# Nanobody variants against a nucleotidyl transferase domain

The target is a polymerase nucleotidyl transferase domain-containing protein: MLPRERLRREAEGLISRFLERIRHLRPRCVVLFGSYARGDFTEGSDLDLCVVARELPEDELARRTLSGYCIPKVRAVGFFPDEFMKFLRERRFFVYDIVSEGIPVYDDGFFEKAREVYSECLEKFGIVREPQGWRVDG

The starting nanobody, numbered sequentially along its chain, is: QWQLVESGGGLVQAGGSLRLSCTASGFLSDIMYMGWYRQTAGNEREWVAFIVIFGYTGYADSVKGRFTISRDNAKNTVYLQMNSLKPEDTAVYYCAARNRRRGPDMHWGQGTPVTVSS

Every structure and outcome here is a computational prediction, with no lab measurement behind it.

## The CDR2 and CDR3 loops

With the starting nanobody as the template, what does Gly55→Asn/Arg98→Thr do?

Prediction: The variant ranks lower and is set aside. Neither it nor the template can be placed reliably on the target, so contacts cannot explain the drop or assign it to either the CDR2 or the CDR3 replacement.

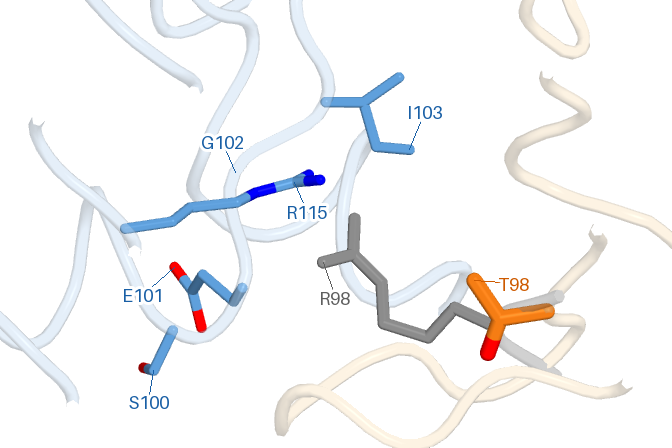
Arg98→Thr is shown with the old side chain in gray, the new one in orange, and target residues including Glu101, Gly102 and Ile103 in blue. Here and below, any dashes link polar atoms that lie close in one sampled model; the text counts only contacts that most of the models share.

How does Tyr56→Ala/Arg100→Lys compare with the template?

Prediction: Predicted binding is essentially unchanged, and the template stays. The binder's Ala56 rests against target Val105 and its Lys100 against target Gly39, but the template offers no dependable contacts for comparison.

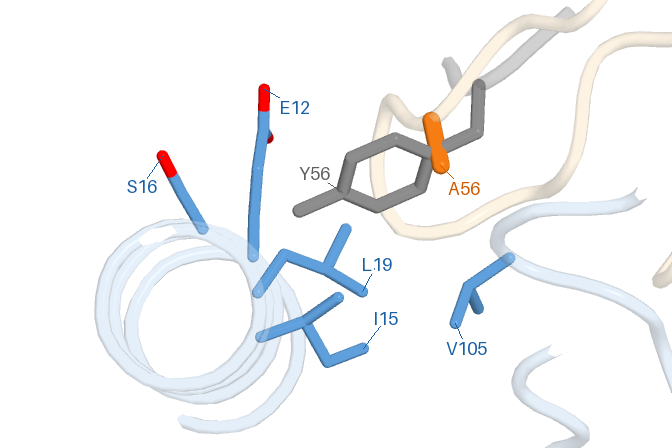
Tyr56→Ala is shown with target Glu12, Ile15, Ser16, Leu19 and Val105.

What happens with Tyr56→Phe?

Prediction: This variant ranks far higher and becomes the template. The nanobody now has a well-defined placement, with its Phe56 lying against Glu12, Ile15 and Leu19 on a target helix and Val105 on a target strand. This largely nonpolar patch probably suits a plain aromatic ring, whereas tyrosine's hydroxyl may be hard to accommodate and alanine too small to fill the space.

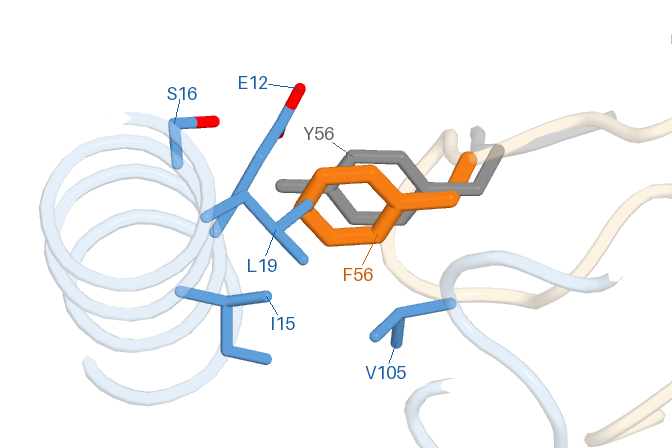
Tyr56→Phe is shown with target Glu12, Ile15, Ser16, Leu19 and Val105.

With Phe56 in the template, how does Val52→Leu fare?

Prediction: It is expected to reduce affinity sharply. The binder's Val52 sits against Ile103 on a target strand, while the leucine variant has no reliable placement. Both side chains are hydrophobic, so leucine's extra length or different branching is the likely difficulty.

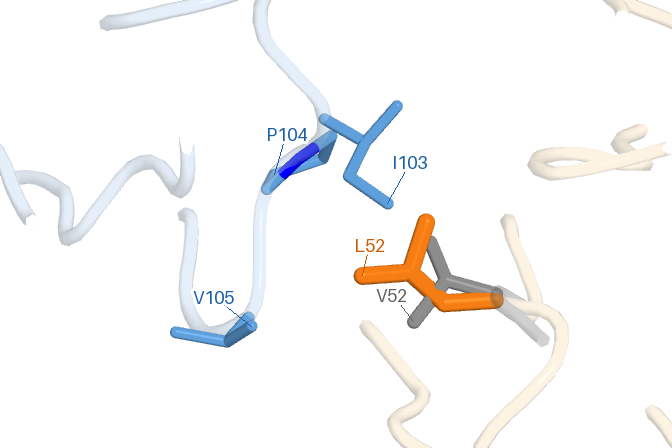
Val52→Leu is overlaid on the template's pose, beside target Ile103, Pro104 and Val105.

What is the effect of Phe56→Ser/Arg100→Val?

Prediction: Predicted binding is much weaker. The binder's Ser56 still touches target Val105 and hydrogen-bonds to its backbone, but loses the ring's contacts with the helix. Binder Arg100 lies against target Gly39, near the similarly charged target Arg4, whereas Val100 meets target Arg38.

Elsewhere, the binder's Phe50 and Phe54 gain contacts with target Asp107 and Ile15, respectively, and its Arg98 loses a hydrogen bond to the backbone of target Glu101. Losing the ring is a plausible cause, though the two replacements are not separated.

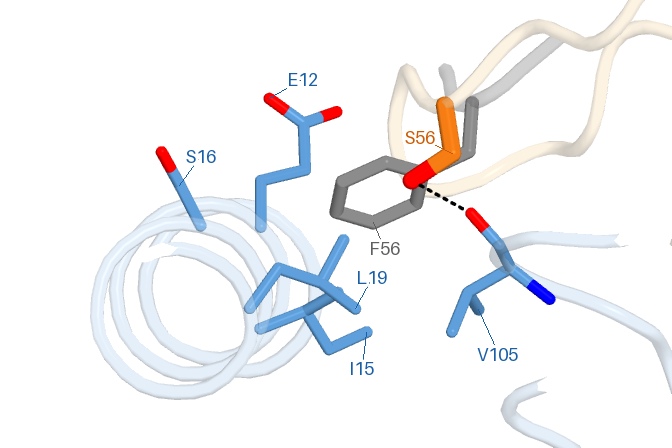
Phe56→Ser is shown with target Glu12, Ile15, Ser16, Leu19 and Val105.

## CDR2 beside the target's first helix

Where does Gly55→Tyr rank?

Prediction: It ranks far lower than the template. The binder's Gly55 only grazes target Glu12, and with tyrosine the complex becomes uncertain. There may be little room for a side chain here, or the loop may need a backbone shape that glycine adopts most easily.

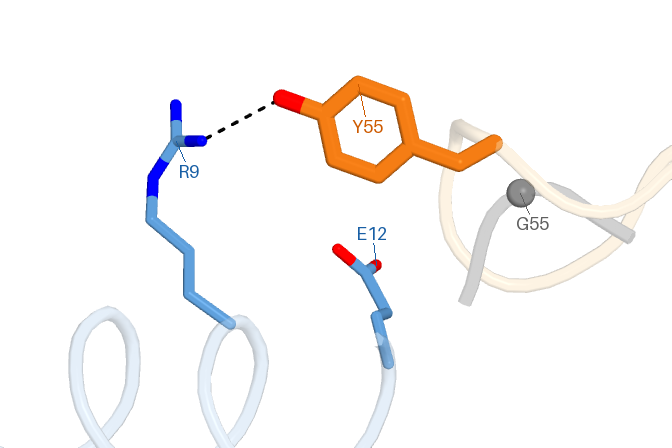
Gly55→Tyr is shown with target Arg9 and Glu12.

What follows from Phe54→His?

Prediction: A large loss of affinity is expected. The binder's Phe54 nestles among target Arg8, Ala11, Leu32, Tyr36 and Ile103, while the histidine variant finds no dependable position. A smaller, more polar ring probably matches this mostly hydrophobic pocket poorly.

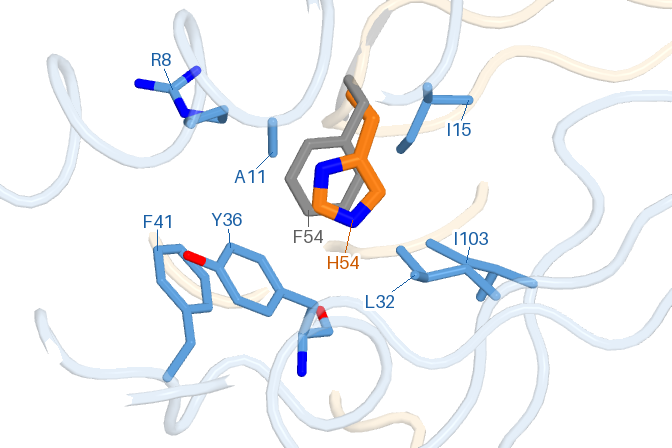
Phe54→His is overlaid on the template's pose, among target residues including Arg8, Ala11, Leu32, Tyr36 and Ile103.

How does Phe54→Thr compare with the template?

Prediction: Predicted binding is far weaker. The variant cannot be positioned with confidence, so its contacts are unknown. Short, polar threonine seems unlikely to fill the space that phenylalanine occupies between the target's helices and strands.

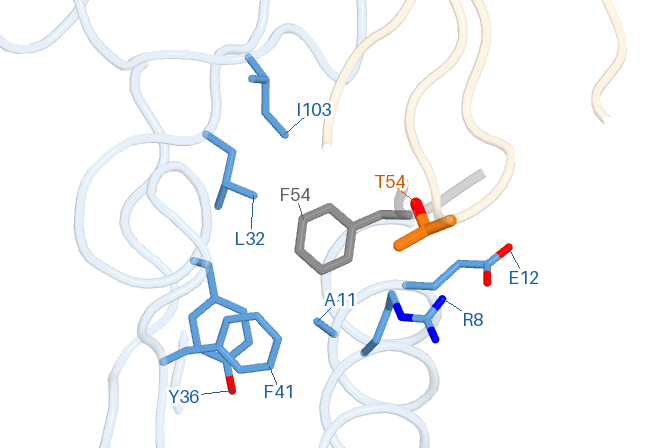
Phe54→Thr is overlaid on the template's pose, among target residues including Arg8, Ala11, Leu32, Tyr36 and Ile103.

## The target backbone from Glu101 to Asp107

What does Arg98→Ser do in CDR3?

Prediction: The variant ranks much lower. The binder's Arg98 hydrogen-bonds to the backbone of target Ala37 and Glu101 and leans on Glu101, whereas Ser98 makes no lasting contact. Binder Phe50 picks up target Asp107, but binder Met32 loses target Gly39. Arginine's long side chain can donate hydrogen bonds to backbone carbonyls that serine probably cannot reach.

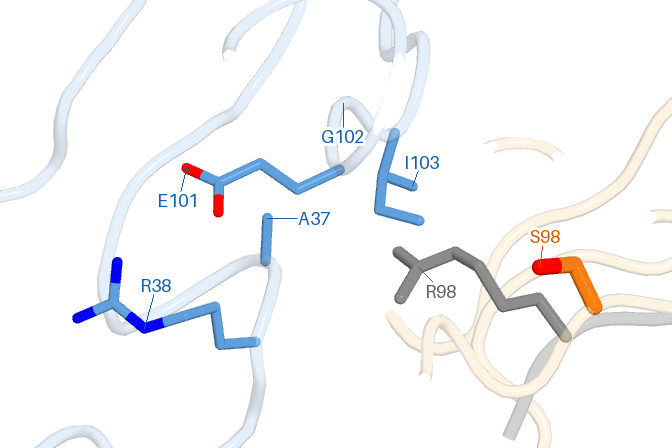
Arg98→Ser is shown with target Ala37, Arg38, Glu101, Gly102 and Ile103.

How does Phe50→Tyr/Val52→Arg fare?

Prediction: The pair is expected to reduce affinity greatly. In the template, the binder's Phe50 touches target Pro104 and its Val52 touches target Ile103, but the variant has no trustworthy placement. Both replacements add polarity at nonpolar contacts, and this variant alone cannot tell their effects apart.

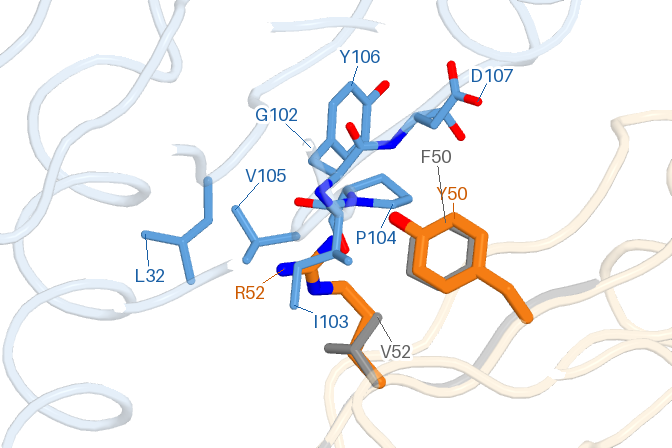
Phe50→Tyr/Val52→Arg is overlaid on the template's pose, with target Leu32 and Gly102 through Asp107.

What happens with Phe50→Tyr alone?

Prediction: Predicted binding is stronger, and this variant becomes the template. The binder's Tyr50 keeps the contact with target Pro104, adds one with Asp107, and hydrogen-bonds to the target backbone at Pro104, Tyr106 and Asp107. The hydroxyl probably helps because it finds polar partners there. This also points to Val52→Arg as the cause of the previous drop, perhaps by forcing a long, charged side chain into a tight nonpolar site.

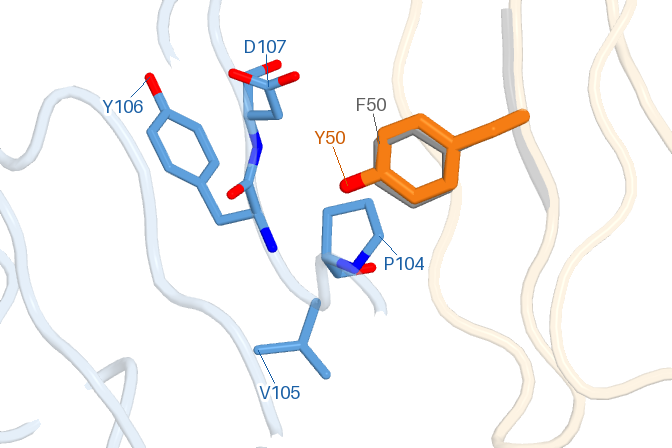
Phe50→Tyr is shown with target Pro104, Val105, Tyr106 and Asp107.

With Tyr50 and Phe56 in the template, where does Val52→Ile/Arg100→Gln rank?

Prediction: It ranks far lower. The template's Val52 fits against target Ile103 and Pro104, while its Arg100 touches target Gly39 and hydrogen-bonds to that residue's backbone. The variant's placement is uncertain, even though glutamine removes a positive charge near target Arg4. Crowding by isoleucine, loss of the arginine's contacts, or both could be responsible.

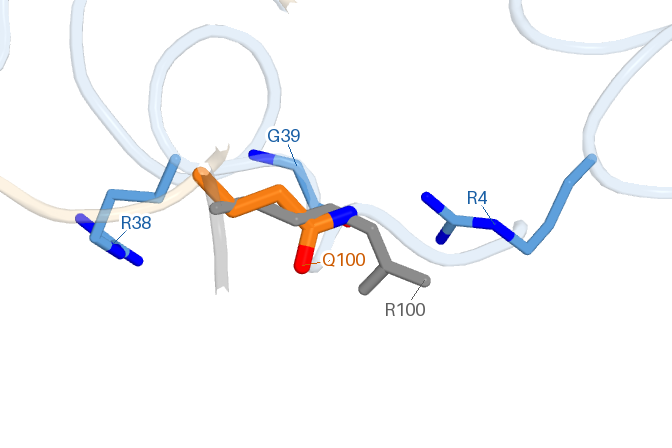
Arg100→Gln is shown with target Arg4, Arg38 and Gly39.

## CDR1 and CDR2 around target Pro104

What is the effect of Tyr33→Ile/Tyr50→Trp?

Prediction: Predicted binding is much weaker. The binder's Tyr33 in CDR1 rests on target Pro104 and Arg115 and hydrogen-bonds to target Glu112 and Arg115, while its Tyr50 bonds to the target backbone. No reliable complex emerges for the variant. Both hydroxyls are gone and tryptophan adds bulk, so either replacement could contribute.

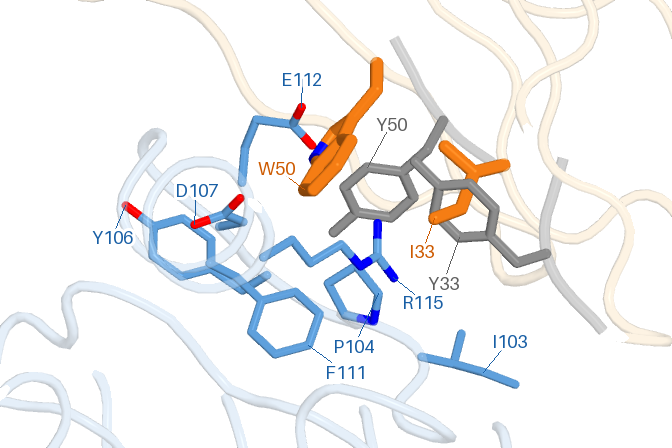
Tyr33→Ile/Tyr50→Trp is shown with target residues including Pro104, Tyr106, Asp107, Glu112 and Arg115.

What follows from Val52→Met/Ile53→Glu?

Prediction: These replacements are expected to reduce affinity substantially. The template's Val52 meets target Ile103 and Pro104, and its Ile53 lies along target Arg8, hydrogen-bonding to it through the binder's backbone. Glutamate could in principle pair with that arginine, yet the variant has no clear placement. Methionine may be too long, or glutamate may sacrifice useful nonpolar contact.

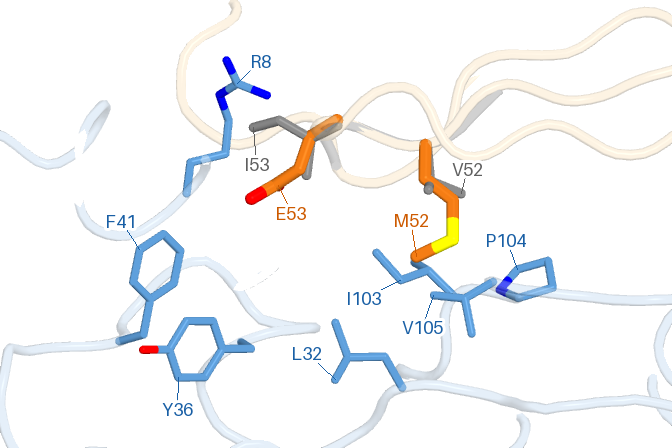
Val52→Met/Ile53→Glu is overlaid on the template's pose, with target residues including Arg8, Ile103 and Pro104.

How does Met34→Val/Tyr50→Phe compare with the template?

Prediction: The variant ranks higher and becomes the template. The binder's Phe50 gives up tyrosine's hydrogen bonds and sits against target Pro104 and Tyr106. Binder position 34 has no persistent target contact as either methionine or valine.

This variant differs only by Met34→Val from the earlier, lower-ranking template carrying Phe50 and Phe56, so valine appears to help. The contacts do not explain why, though an effect on the nanobody's internal packing is possible.

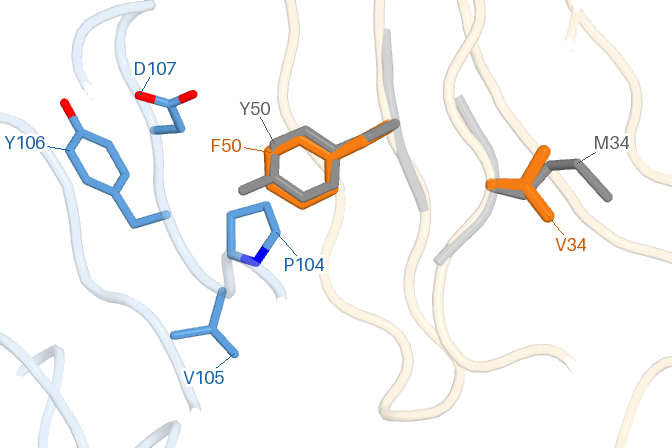
Met34→Val/Tyr50→Phe is shown with target Pro104, Val105, Tyr106 and Asp107.

## CDR3 and CDR2 around target Ile103

With Val34, Phe50 and Phe56 in the template, what does Arg98→His do?

Prediction: Predicted binding is far weaker. The binder's Arg98 lies against target Glu101 and hydrogen-bonds to the backbone of Glu101 and Gly102, whereas His98 merely brushes target Gly102 and Ile103. Like serine, histidine probably lacks the reach to make those bonds.

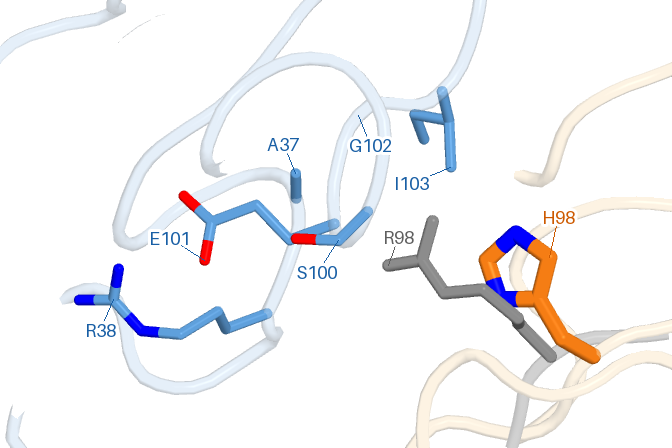
Arg98→His is shown with target Ala37, Arg38 and Ser100 through Ile103.

How does Phe54→Thr fare on this template?

Prediction: It ranks far lower, and the template stays. The binder's Phe54 still occupies the pocket formed by target Arg8, Ala11, Leu32, Tyr36 and Ile103, and threonine again leaves the complex unresolved. The apparent need for a large nonpolar side chain holds with either residue at binder position 34.

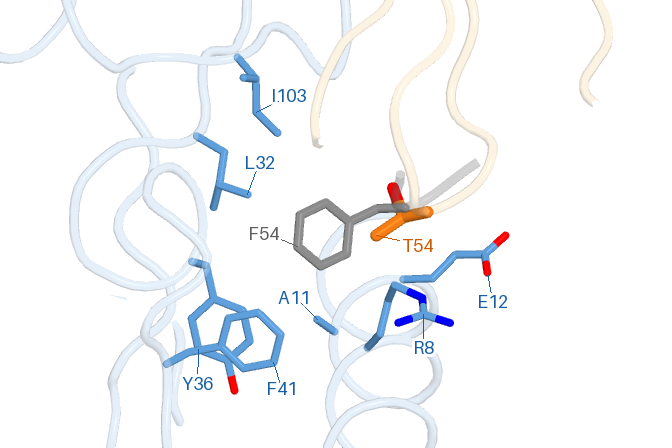
Phe54→Thr is overlaid on this template's pose, among target residues including Arg8, Ala11, Leu32, Tyr36 and Ile103.

## The whole interface

The best design carries Met34→Val/Tyr56→Phe and ranks far higher than the starting nanobody: QWQLVESGGGLVQAGGSLRLSCTASGFLSDIMYVGWYRQTAGNEREWVAFIVIFGFTGYADSVKGRFTISRDNAKNTVYLQMNSLKPEDTAVYYCAARNRRRGPDMHWGQGTPVTVSS

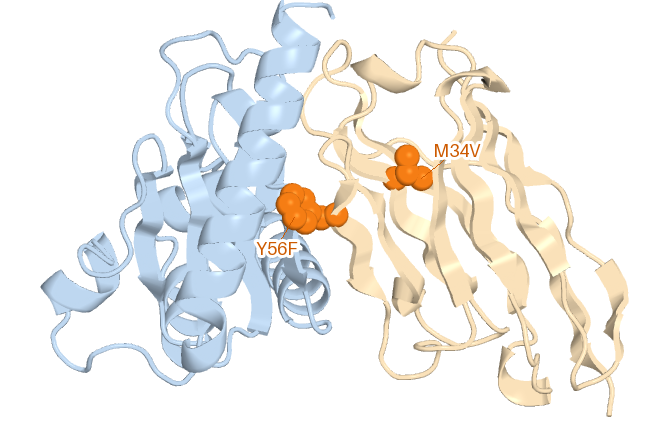
The final complex is shown with the target in pale blue, the binder in pale orange, and the side chains that differ from the start as orange spheres.

The predictions favor a hydrophobic CDR2 set against the target's first helix and the neighboring strands. Binder Phe54 fills the pocket around target Leu32, Tyr36 and Ile103, and binder Phe56 covers target Ile15, Leu19 and Val105. Close by, the binder does best with a compact valine at 52 and glycine at 55. Position 50 accepts phenylalanine or tyrosine, with tyrosine ranking higher alongside Met34 and untested alongside Val34.

Beyond CDR2, the predictions favor the binder's Arg98, which reaches the target backbone around Glu101, and its Val34, which seems to act indirectly. In the final model, binder Tyr33 and framework Tyr37 hydrogen-bond to target Glu112 and Arg115. The binder's Trp47 lies on target Gly109 and Glu112, its Ile53 on target Arg8, and its Met32 and Arg100 on target Gly39, though no variant isolates these supporting contacts.

The replacements to avoid, according to the predictions, are smaller or more polar side chains at binder position 54, tyrosine at 56, longer side chains at 52, bulk at 55, and shorter side chains at 98.